# Design review: a nanobody against a STAS domain-containing protein

The binder covers a mostly helical surface on a STAS domain-containing protein from Amycolatopsis. Two helices present a hydrophobic patch of isoleucine, methionine and alanine, bordered by glutamines and charged side chains. Every structure and binding effect described here is computed, not measured.

Target sequence: MDRPAPVTQSVLVEPLDHLRPGARLVRARGGFHARTGIELMAVIDGQRAHALDLLILDLTEPGTFGAVALQIVVQIATELRRVGVGLRLVGSEQAVGSALTVAGVRSLVTLYGTAGEALRAR

Starting nanobody (VHH) sequence: QVQLVESGGGLVQPGGSLRLSCAASGFTFGKYFMIWVRQAPGKGPEWIAYINSWGFTFRDDSTKGRFTISRDNAKNTLYLQMTSLKPEDTALYYCARADGDSGALDYRGPGTQVTVSS

This is the structural model for those sequences.
């Protein structure tokens, strides 16, 4: 029973258990808009079925980090803290970090320049 | 076997309120991200309210807090409380389940009609 490989997805998930138990990388492809935001939230919610300990959310793909993306990040950060799951963001300080600072929520998250840095940090 | 069945729609005057229900069966309801969607004739679907498996919600600005999503996992039921209804809220309202691997909506109900008219 063969299935074709997925051609495209708005949200990519990479299990990182082979590098760090319970770690999963989620990457948004393309810009943030209402549909992509819903898919991202649903995929992150689904990762809990995999004994999730650390979520690395990669926001470096092209697109405007705007109000929708900001609300999604705040929601995810609040939710994961409530259930004791770590959250690490990947993105530029100028695009992602400054937006979080202006919104007064920069302290909710830890921001890294690359996924590798986010995975290796203690 | 997955079934979603909406109820609570009907004809209501502008300014009125309705509470929509979505009864779920055939899956572990409490583990799923759930969505209310509406579709007016001749328009595309509009995703209006979302609730994750832990009850955290995300609101669409278009309803400006007039609609509140909630869930009762013990009763396998999703709700949409609608207030201050306007004629432009007239649409078919249905609930949908999101697949946790892709984020796509994999199951929806047949919907319940809401008509806001004098």
């Amino acid at each position: 029973m063969d299935r074709p490989a997925p051609v495209t997805q708005s949200v990519l998930v990479e299990p990182l258990d082979h590098l760090r138990p319970g770690a999963r990388l989620v990457r948004a492809r393309g810009g943030f808009h209402a549909r992509t935001g819903i898919e991202l939230m649903a995929v992150i919610d689904g990762q809990r079925a995999h004994a999730l300990d650390l979520l690395i959310l990669d926001l470096t793909e092209p697109g405007t980090f705007g109000a929708v993306a900001l609300q999604i990040v705040v929601q995810i950060a609040t939710e994961l803290r409530r259930v004791g799951v770590g959250l690490r963001l990947v993105g530029s300080e100028q695009a992602v970090g400054s937006a979080l600072t202006v919104a007064g929520v920069r302290s909710l998250v830890t921001l890294y320049g690359t996924a590798g840095e986010a995975l290796r940090a203690r | 076997q997955v079934q979603l069945v909406e109820s609570g729609g009907g004809l209501v005057q502008p300014g009125g309120s309705l509470r929509l229900s979505c009864a779920a069966s055939g899956f572990t309801f409490g583990k799923y991200f759930m969505i209310w969607v509406r579709q007016a004739p001749g328009k595309g679907p509009e995703w209006i309210a979302y609730i994750n498996s832990w009850g955290f919600t995300f609101r669409d600005d278009s309803t400006k807090g007039r609609f509140t999503i909630s869930r009762d996992n013990a009763k396998n039921t999703l709700y949409l409380q609608m207030t201050s209804l306007k004629p432009e809220d007239t649409a078919l309202y249905y609930c949908a389940r999101a697949d946790g691997d892709s984020g796509a909506l994999d199951y929806r109900g047949p919907g319940t009609q809401v008509t806001v008219s004098s």

Numbering runs sequentially along each chain and follows no antibody scheme. At the start, binder Phe33 and Ile35 in CDR1, framework Trp47 and CDR2 Tyr50 gather around target Ile38. Further along CDR2, Ser53 hydrogen-bonds to target Asp45, while Trp54, Phe56 and Phe58 cover the neighbouring surface. Each mutant is made from, and compared with, the parent sequence, meaning the best design so far.

## Mutant 1

Against the target, Asn52Gln + Ser102Asp is predicted to perform worse than the parent sequence. In the parent, binder Asn52 rests against target Asp45, and Ser102 in CDR3 grazes target Gln9, Glu39 and Val43. The mutant cannot be placed reliably, so its contacts are unknown. The longer glutamine may fit poorly, or the new aspartate may repel target Glu39. The parent stays.

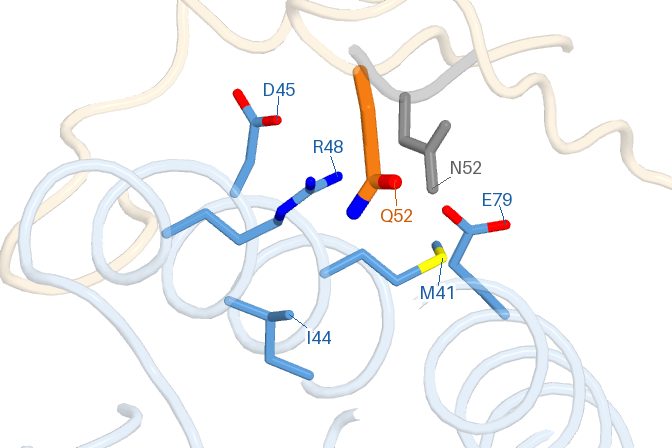
Asn52Gln with target Met41, Asp45 and Arg48, showing the old side chain in gray, the new in orange and target residues in blue. The close-ups each come from a single predicted structure, whose polar contacts are dashed; the discussion ignores those that don't recur across predictions.

## Mutant 2

Asn52Asp + Ser53Thr + Trp54Glu + Asp101Glu produces much weaker predicted binding and is dropped. Binder Asn52 and Ser53 normally meet target Asp45, Trp54 lies against target Arg48, and Asp101 is peripheral. No dependable pose emerges, but two new carboxylates near target Asp45 plausibly cause repulsion.

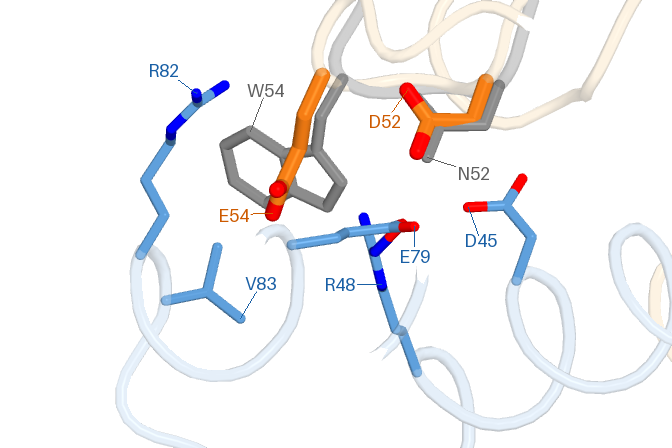
Trp54Glu and Asn52Asp, laid onto the parent's pose, with target Asp45, Arg48 and Glu79.

## Mutant 3

Ser53Arg + Phe58Lys + Gly100Ala + Gly103Ala registers as a large computed regression, and the parent stands. The substitutions replace a serine bonded to target Asp45, a ring lying on target Met41 and Gln71, and two CDR3 glycines skimming target Ala42 and Val43. Long, charged side chains may suit neither CDR2 site, although the mutant's placement is too uncertain to tell.

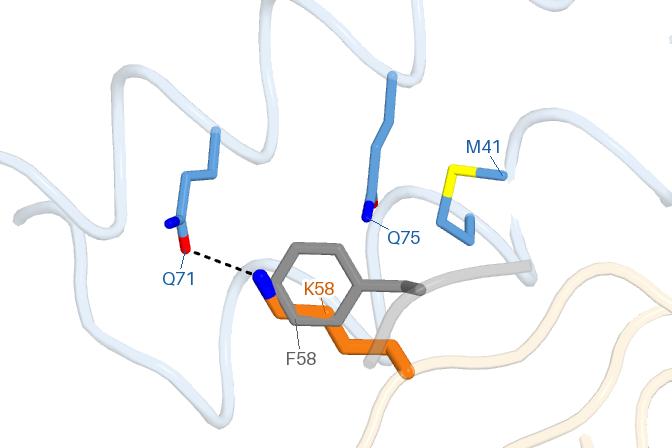
Phe58Lys with target Met41, Gln71 and Gln75.

## Mutant 4

Thr57His + Gly103Tyr appears strongly detrimental to modelled binding and is set aside. Both original residues make only light contact, binder Thr57 with target Gln75 and Gly103 with target Glu39, Ala42 and Val43. Light contact need not mean spare room, and a tyrosine could crowd the helix. There is no trustworthy pose to confirm this.

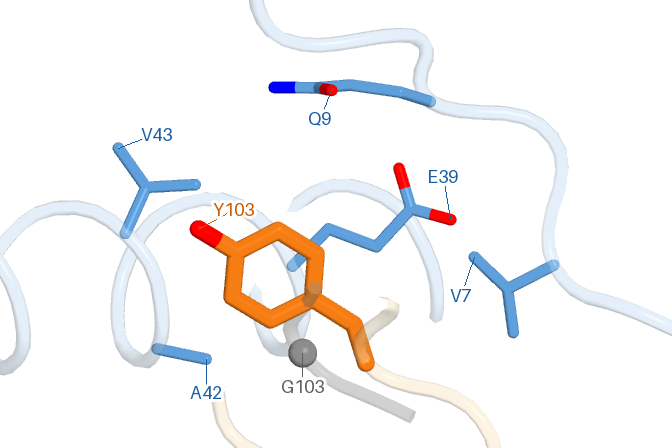
Gly103Tyr with target Glu39, Ala42 and Val43.

## Mutant 5

If the binder acquires Phe33Ser + Trp54Gly + Phe56Leu + Asp101Glu, the complex is expected to be far less stable. Three binder rings disappear together: Phe33 from target Ile38, Met41 and Ala42, Trp54 from target Arg48, and Phe56 from target Gln75. With the new geometry unresolved, their combined loss cannot be separated from the longer acid at position 101. The parent is retained.

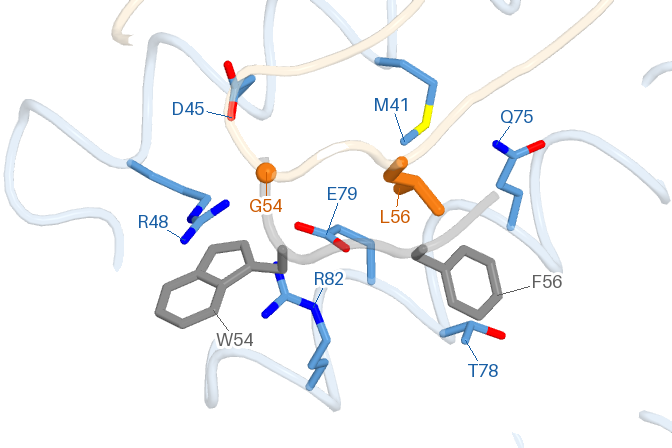
Phe56Leu and Trp54Gly with target Arg48, Gln75 and Glu79.

## Mutant 6

Predicted affinity for Gly100Ile + Gly103Tyr is severely compromised, so neither substitution is kept. Binder Gly100 skims target Ala42, Val43, Gly46 and Gln47, and Gly103 lies along the same helix. The mutant finds no convincing pose, perhaps because CDR3 needs glycine's small size or backbone freedom to approach this closely.

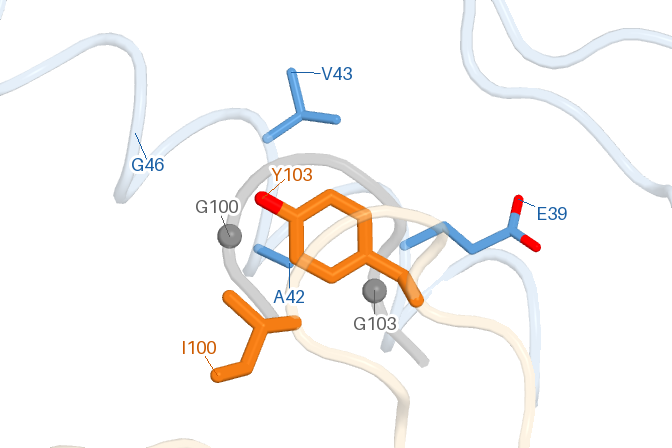
Gly103Tyr and Gly100Ile with target Glu39, Ala42, Val43 and Gly46.

## Mutant 7

Lys31Tyr + Gly103Tyr is predicted to perform far worse than the parent sequence, which stays. Binder Lys31 only brushes target Asp45, though its charge may complement that acid. The new contacts are uncertain. Gly103Tyr has now fared badly with three different partners, making it the likely common cause.

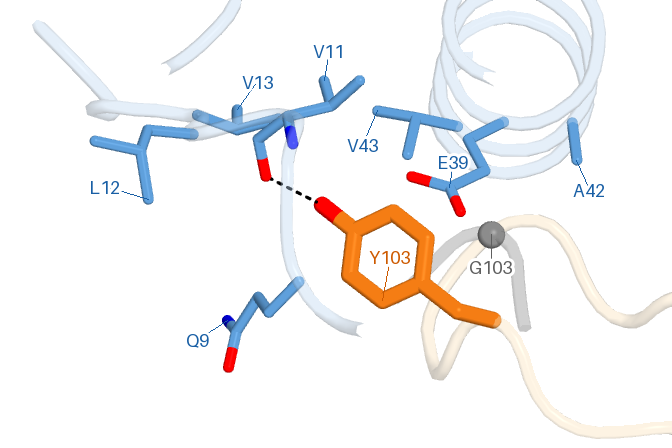
Gly103Tyr with target Gln9, Glu39, Ala42 and Val43.

## Mutant 8

Phe33Ser + Asn52Ser produces tighter predicted binding and becomes the parent sequence. Binder Ser33 gives up the ring's contacts with target Ile38 and Met41, keeps Ala42 and adds a hydrogen bond to Asp45. Binder Ser52 touches that aspartate more lightly than asparagine does.

Nearby, binder Trp47 gains contact with target Glu39, Tyr50 with target Ala42 and Trp54 with target Asp45, while Phe58 leaves target Met41. The smaller side chains may let their neighbours settle against the helix while supplying a hydroxyl to its carboxylate. The credit belongs to the pair.

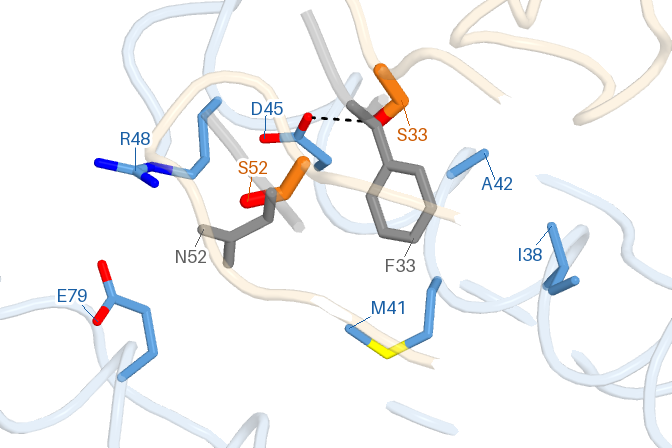
Phe33Ser and Asn52Ser with target Ile38, Met41, Ala42 and Asp45.

## Mutant 9

Ser52Asp + Trp54Glu + Ser102Thr + Ala104Gln is a large computed regression and goes no further. In the parent, binder Trp54 lies against target Asp45, Arg48 and Glu79, while the other three positions make glancing contacts. No reliable pose results. As in mutant 2, acids at binder positions 52 and 54 would face an acidic stretch of the target, again suggesting repulsion.

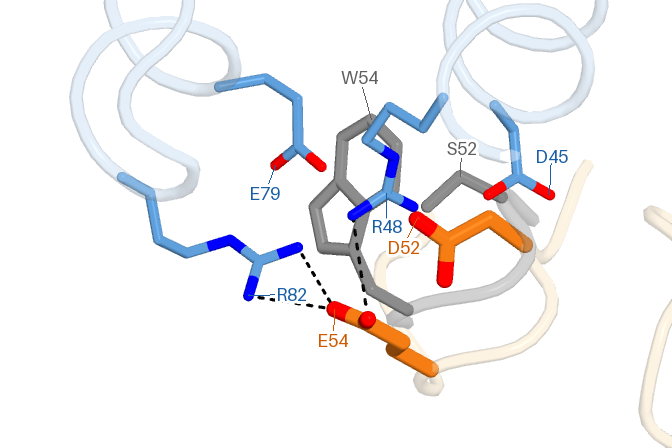
Trp54Glu and Ser52Asp with target Asp45, Arg48, Glu79 and Arg82.

## Mutant 10

Phe56Ser + Asp106Tyr appears detrimental to modelled binding and is not adopted. Binder position 56 trades packing against target Met41 and Gln75 for a hydrogen bond to Glu79. In CDR3, position 106 loses a backbone hydrogen bond to target Arg3 and Leu105 leaves target Pro4, although Asp101 gains a bond to target His50. Exposed hydrogen bonds compete with water, so the new ones may not repay what is lost.

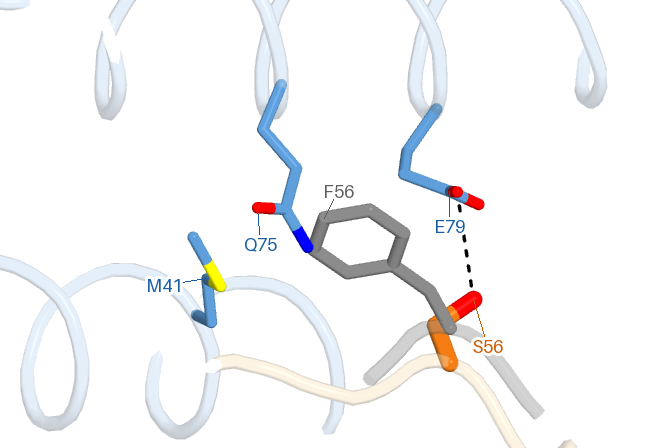
Phe56Ser with target Met41, Gln75 and Glu79.

## Mutant 11

With Trp54Gly + Phe56Leu + Phe58Tyr + Leu105Ile, the complex is expected to be more stable, and all four substitutions carry forward. Binder Leu56 keeps target Gln75 and exchanges Met41 for Glu79. Binder Tyr58 holds target Ile38 and Gln71 while swapping Gly37 and Val68 for Ala34 and Met41. Binder Gly54 sheds the tryptophan's packing, and Ile105 now only grazes target Pro4.

A better fit across the two helices may explain the gain, but no substitution is isolated. The parent now holds three of mutant 5's four substitutions, so that loss probably reflects Asp101Glu or the different sequence context.

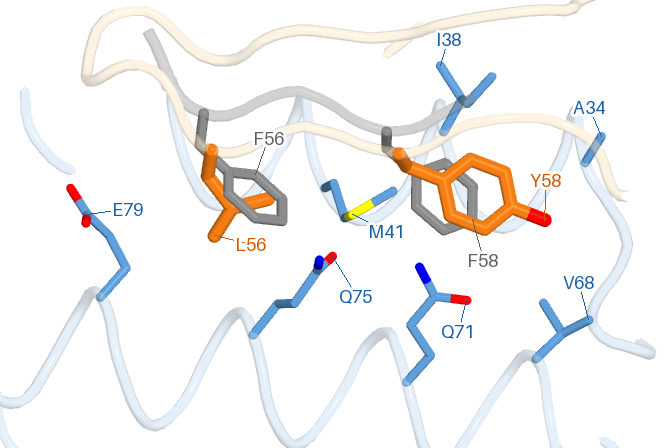
Phe58Tyr and Phe56Leu with target Ala34, Ile38, Met41, Gln71, Gln75 and Glu79.

## Mutant 12

Predicted affinity for Ile35Phe + Gly100Arg is badly compromised, leaving the parent in place. Binder position 35 contacts target Ile38 with either side chain. Binder Gly100 makes a backbone hydrogen bond to target Gln47 in this parent, whereas Arg100 lies against target Gly46 instead. The lost bond could be responsible, as could crowding by the larger ring.

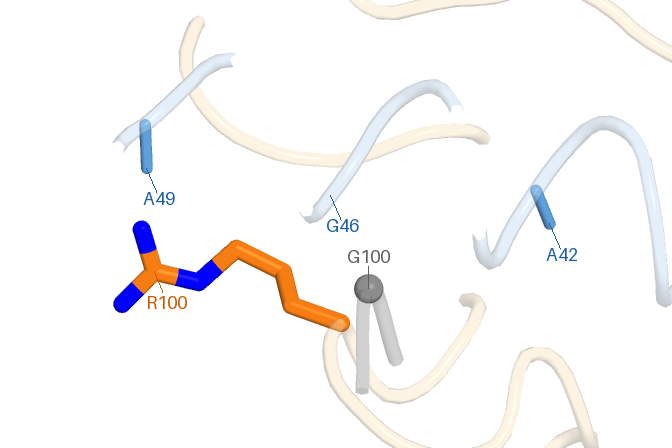
Gly100Arg with target Ala42, Gly46 and Ala49.

## Mutant 13

Ser33Arg + Gly103Lys + Ile105Phe + Asp106Thr is predicted to perform far worse than the parent sequence and is discarded. Despite its complementary charge, binder Arg33 loses serine's hydrogen bond to target Asp45 and scarcely meets Ala42. In CDR3, Lys103 brushes target Ser10 and Glu39, while Phe105 and Thr106 make no lasting contact.

The binder also shifts. Its Ser52 and Leu56 engage target Asp45 and Gly55 bonds to target Arg82, but Ile35 leaves target Ile38, Trp47 leaves target Glu39, and Tyr50 loses its bond to the backbone of target Met41. Added bulk may be displacing the central contacts.

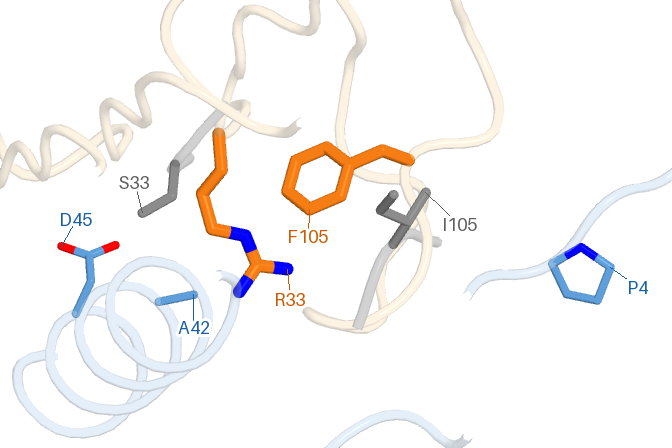
Ser33Arg and Ile105Phe with target Pro4, Ala42 and Asp45.

## Mutant 14

Ser53Thr + Gly54Ala leaves predicted binding essentially unaltered, and the parent stays. Binder Thr53 preserves both the backbone and side-chain hydrogen bonds to target Asp45 and adds packing against it, while Ala54 just reaches target Arg48 and Glu79. Binder Ser33 loses its packing with target Ala42, and Trp47 with target Glu39. Keeping the hydroxyl at position 53 probably helps make this pair tolerable.

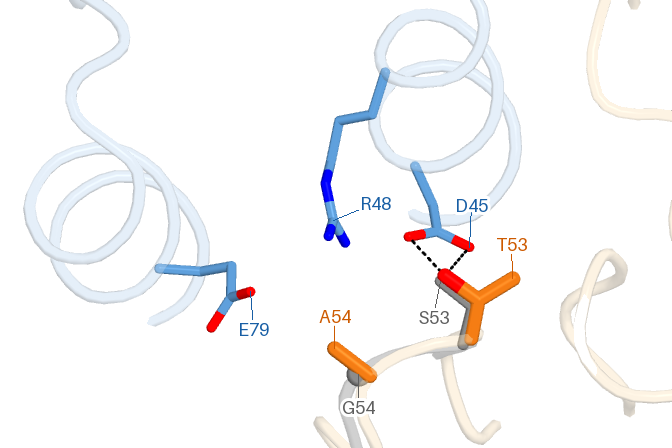
Ser53Thr and Gly54Ala with target Asp45, Arg48 and Glu79.

## Mutant 15

Gly54Asn + Ile105Phe marks a large computed regression and is not kept. Binder position 54 moves from light contact with target Asp45 and Glu79 to light contact with Arg48. Binder position 105, previously grazing target Pro4, now presses on target Ile38, and Leu56 loses target Gln75. The new ring may disturb an already well-covered patch, although the asparagine cannot be ruled out.

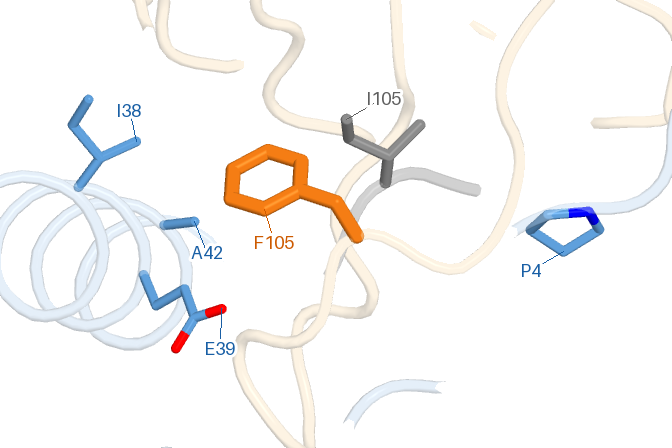
Ile105Phe with target Pro4, Ile38, Glu39 and Ala42.

## Mutant 16

Asp101Asn + Ser102Thr appears beneficial to modelled binding, and both substitutions enter the parent sequence. Binder Asn101 still skims target Val13, Val43 and Gln47, but no longer His50. Binder Thr102 adds target Glu39 to its faint contacts with Gln9 and Val43, while binder Trp47 loses that glutamate. These contacts do not explain the gain. Removing a negative charge near an acidic helix is one possible reason.

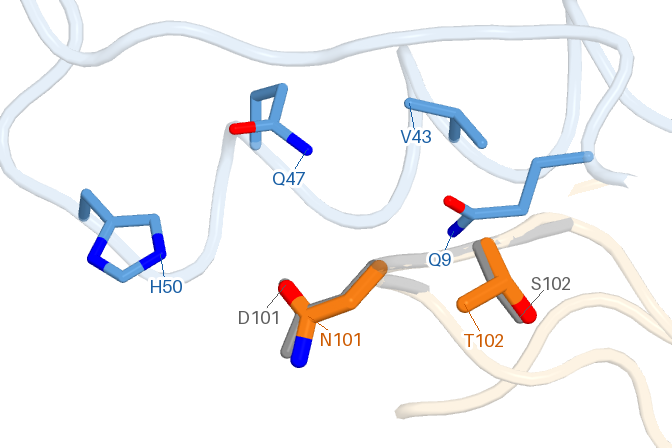
Asp101Asn and Ser102Thr with target Gln9, Val43, Gln47 and His50.

## Mutant 17

Given Tyr32Leu + Tyr58Phe, the complex is expected to be much less stable, so the parent stands. Binder Leu32 loses tyrosine's slight contact with target Asp45. Binder Phe58 keeps target Ile38, Met41 and Ile72 but trades Gln71 for Gly37 and Gln75. Target Gln75 loses both its packing with binder Leu56 and its bond to the Thr57 backbone, and binder Ser33 leaves target Ala42. The Tyr58 hydroxyl may help orient its ring, or Tyr32 may support CDR1.

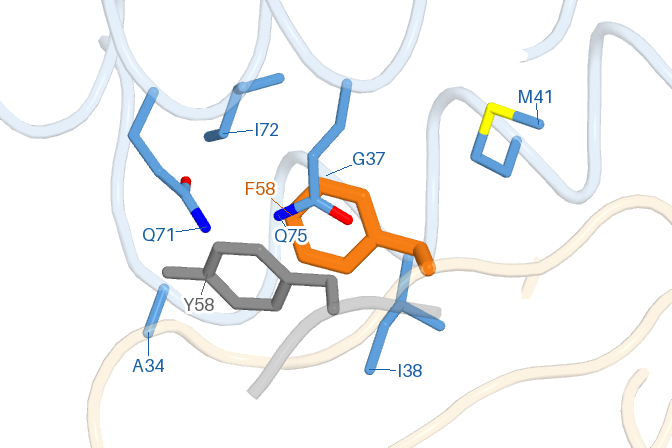
Tyr58Phe with target Ile38, Met41, Gln71, Ile72 and Gln75.

## The resulting design

Mutant 16 is the best overall and is predicted to bind far better than the start, with moderate confidence in its modelled interface. It carries Phe33Ser + Asn52Ser + Trp54Gly + Phe56Leu + Phe58Tyr + Asp101Asn + Ser102Thr + Leu105Ile.

Final sequence: QVQLVESGGGLVQPGGSLRLSCAASGFTFGKYSMIWVRQAPGKGPEWIAYISSGGLTYRDDSTKGRFTISRDNAKNTLYLQMTSLKPEDTALYYCARADGNTGAIDYRGPGTQVTVSS

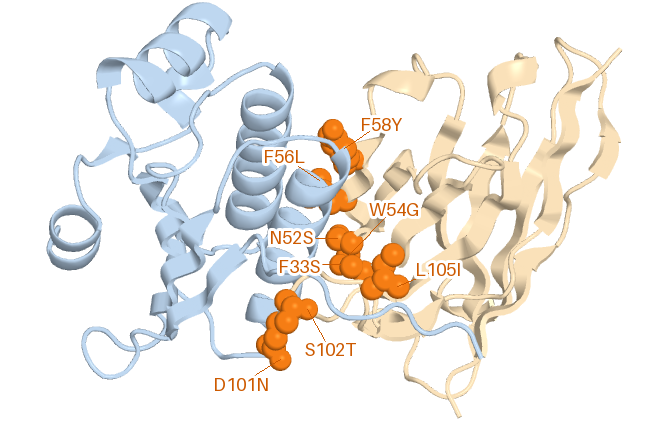
The whole final complex, with the target pale blue, the binder pale orange and side chains that differ from the start as orange spheres.

## What this target wants from a binder

The predictions favor hydrophobic and aromatic cover for target Ile38, supplied by binder Ile35, Trp47, Tyr50 and Tyr58. Both tyrosines also meet target Met41, with Tyr50 bonding to its backbone, and framework Asp60 rests on target Ala34. On the other helix, binder Leu56 lies against target Gln75 and Glu79, and the Thr57 backbone bonds to that glutamine.

Around target Asp45, they favor small hydroxyl side chains at binder positions 33, 52 and 53, with threonine tolerated at 53 in one pairing. Position 54 can be as small as glycine or alanine. In CDR3, they favor Gly100, whose backbone bonds to target Gln47, along with Gly103 and the neutral pair Asn101 and Thr102.

The predictions disfavor paired acids at binder positions 52 and 54, replacement of Gly100 or Gly103, and phenylalanine at 105. Each warning rests on mutants with several substitutions, but together they argue against adding negative charge near target Asp45 or bulk where CDR3 runs close to the helix.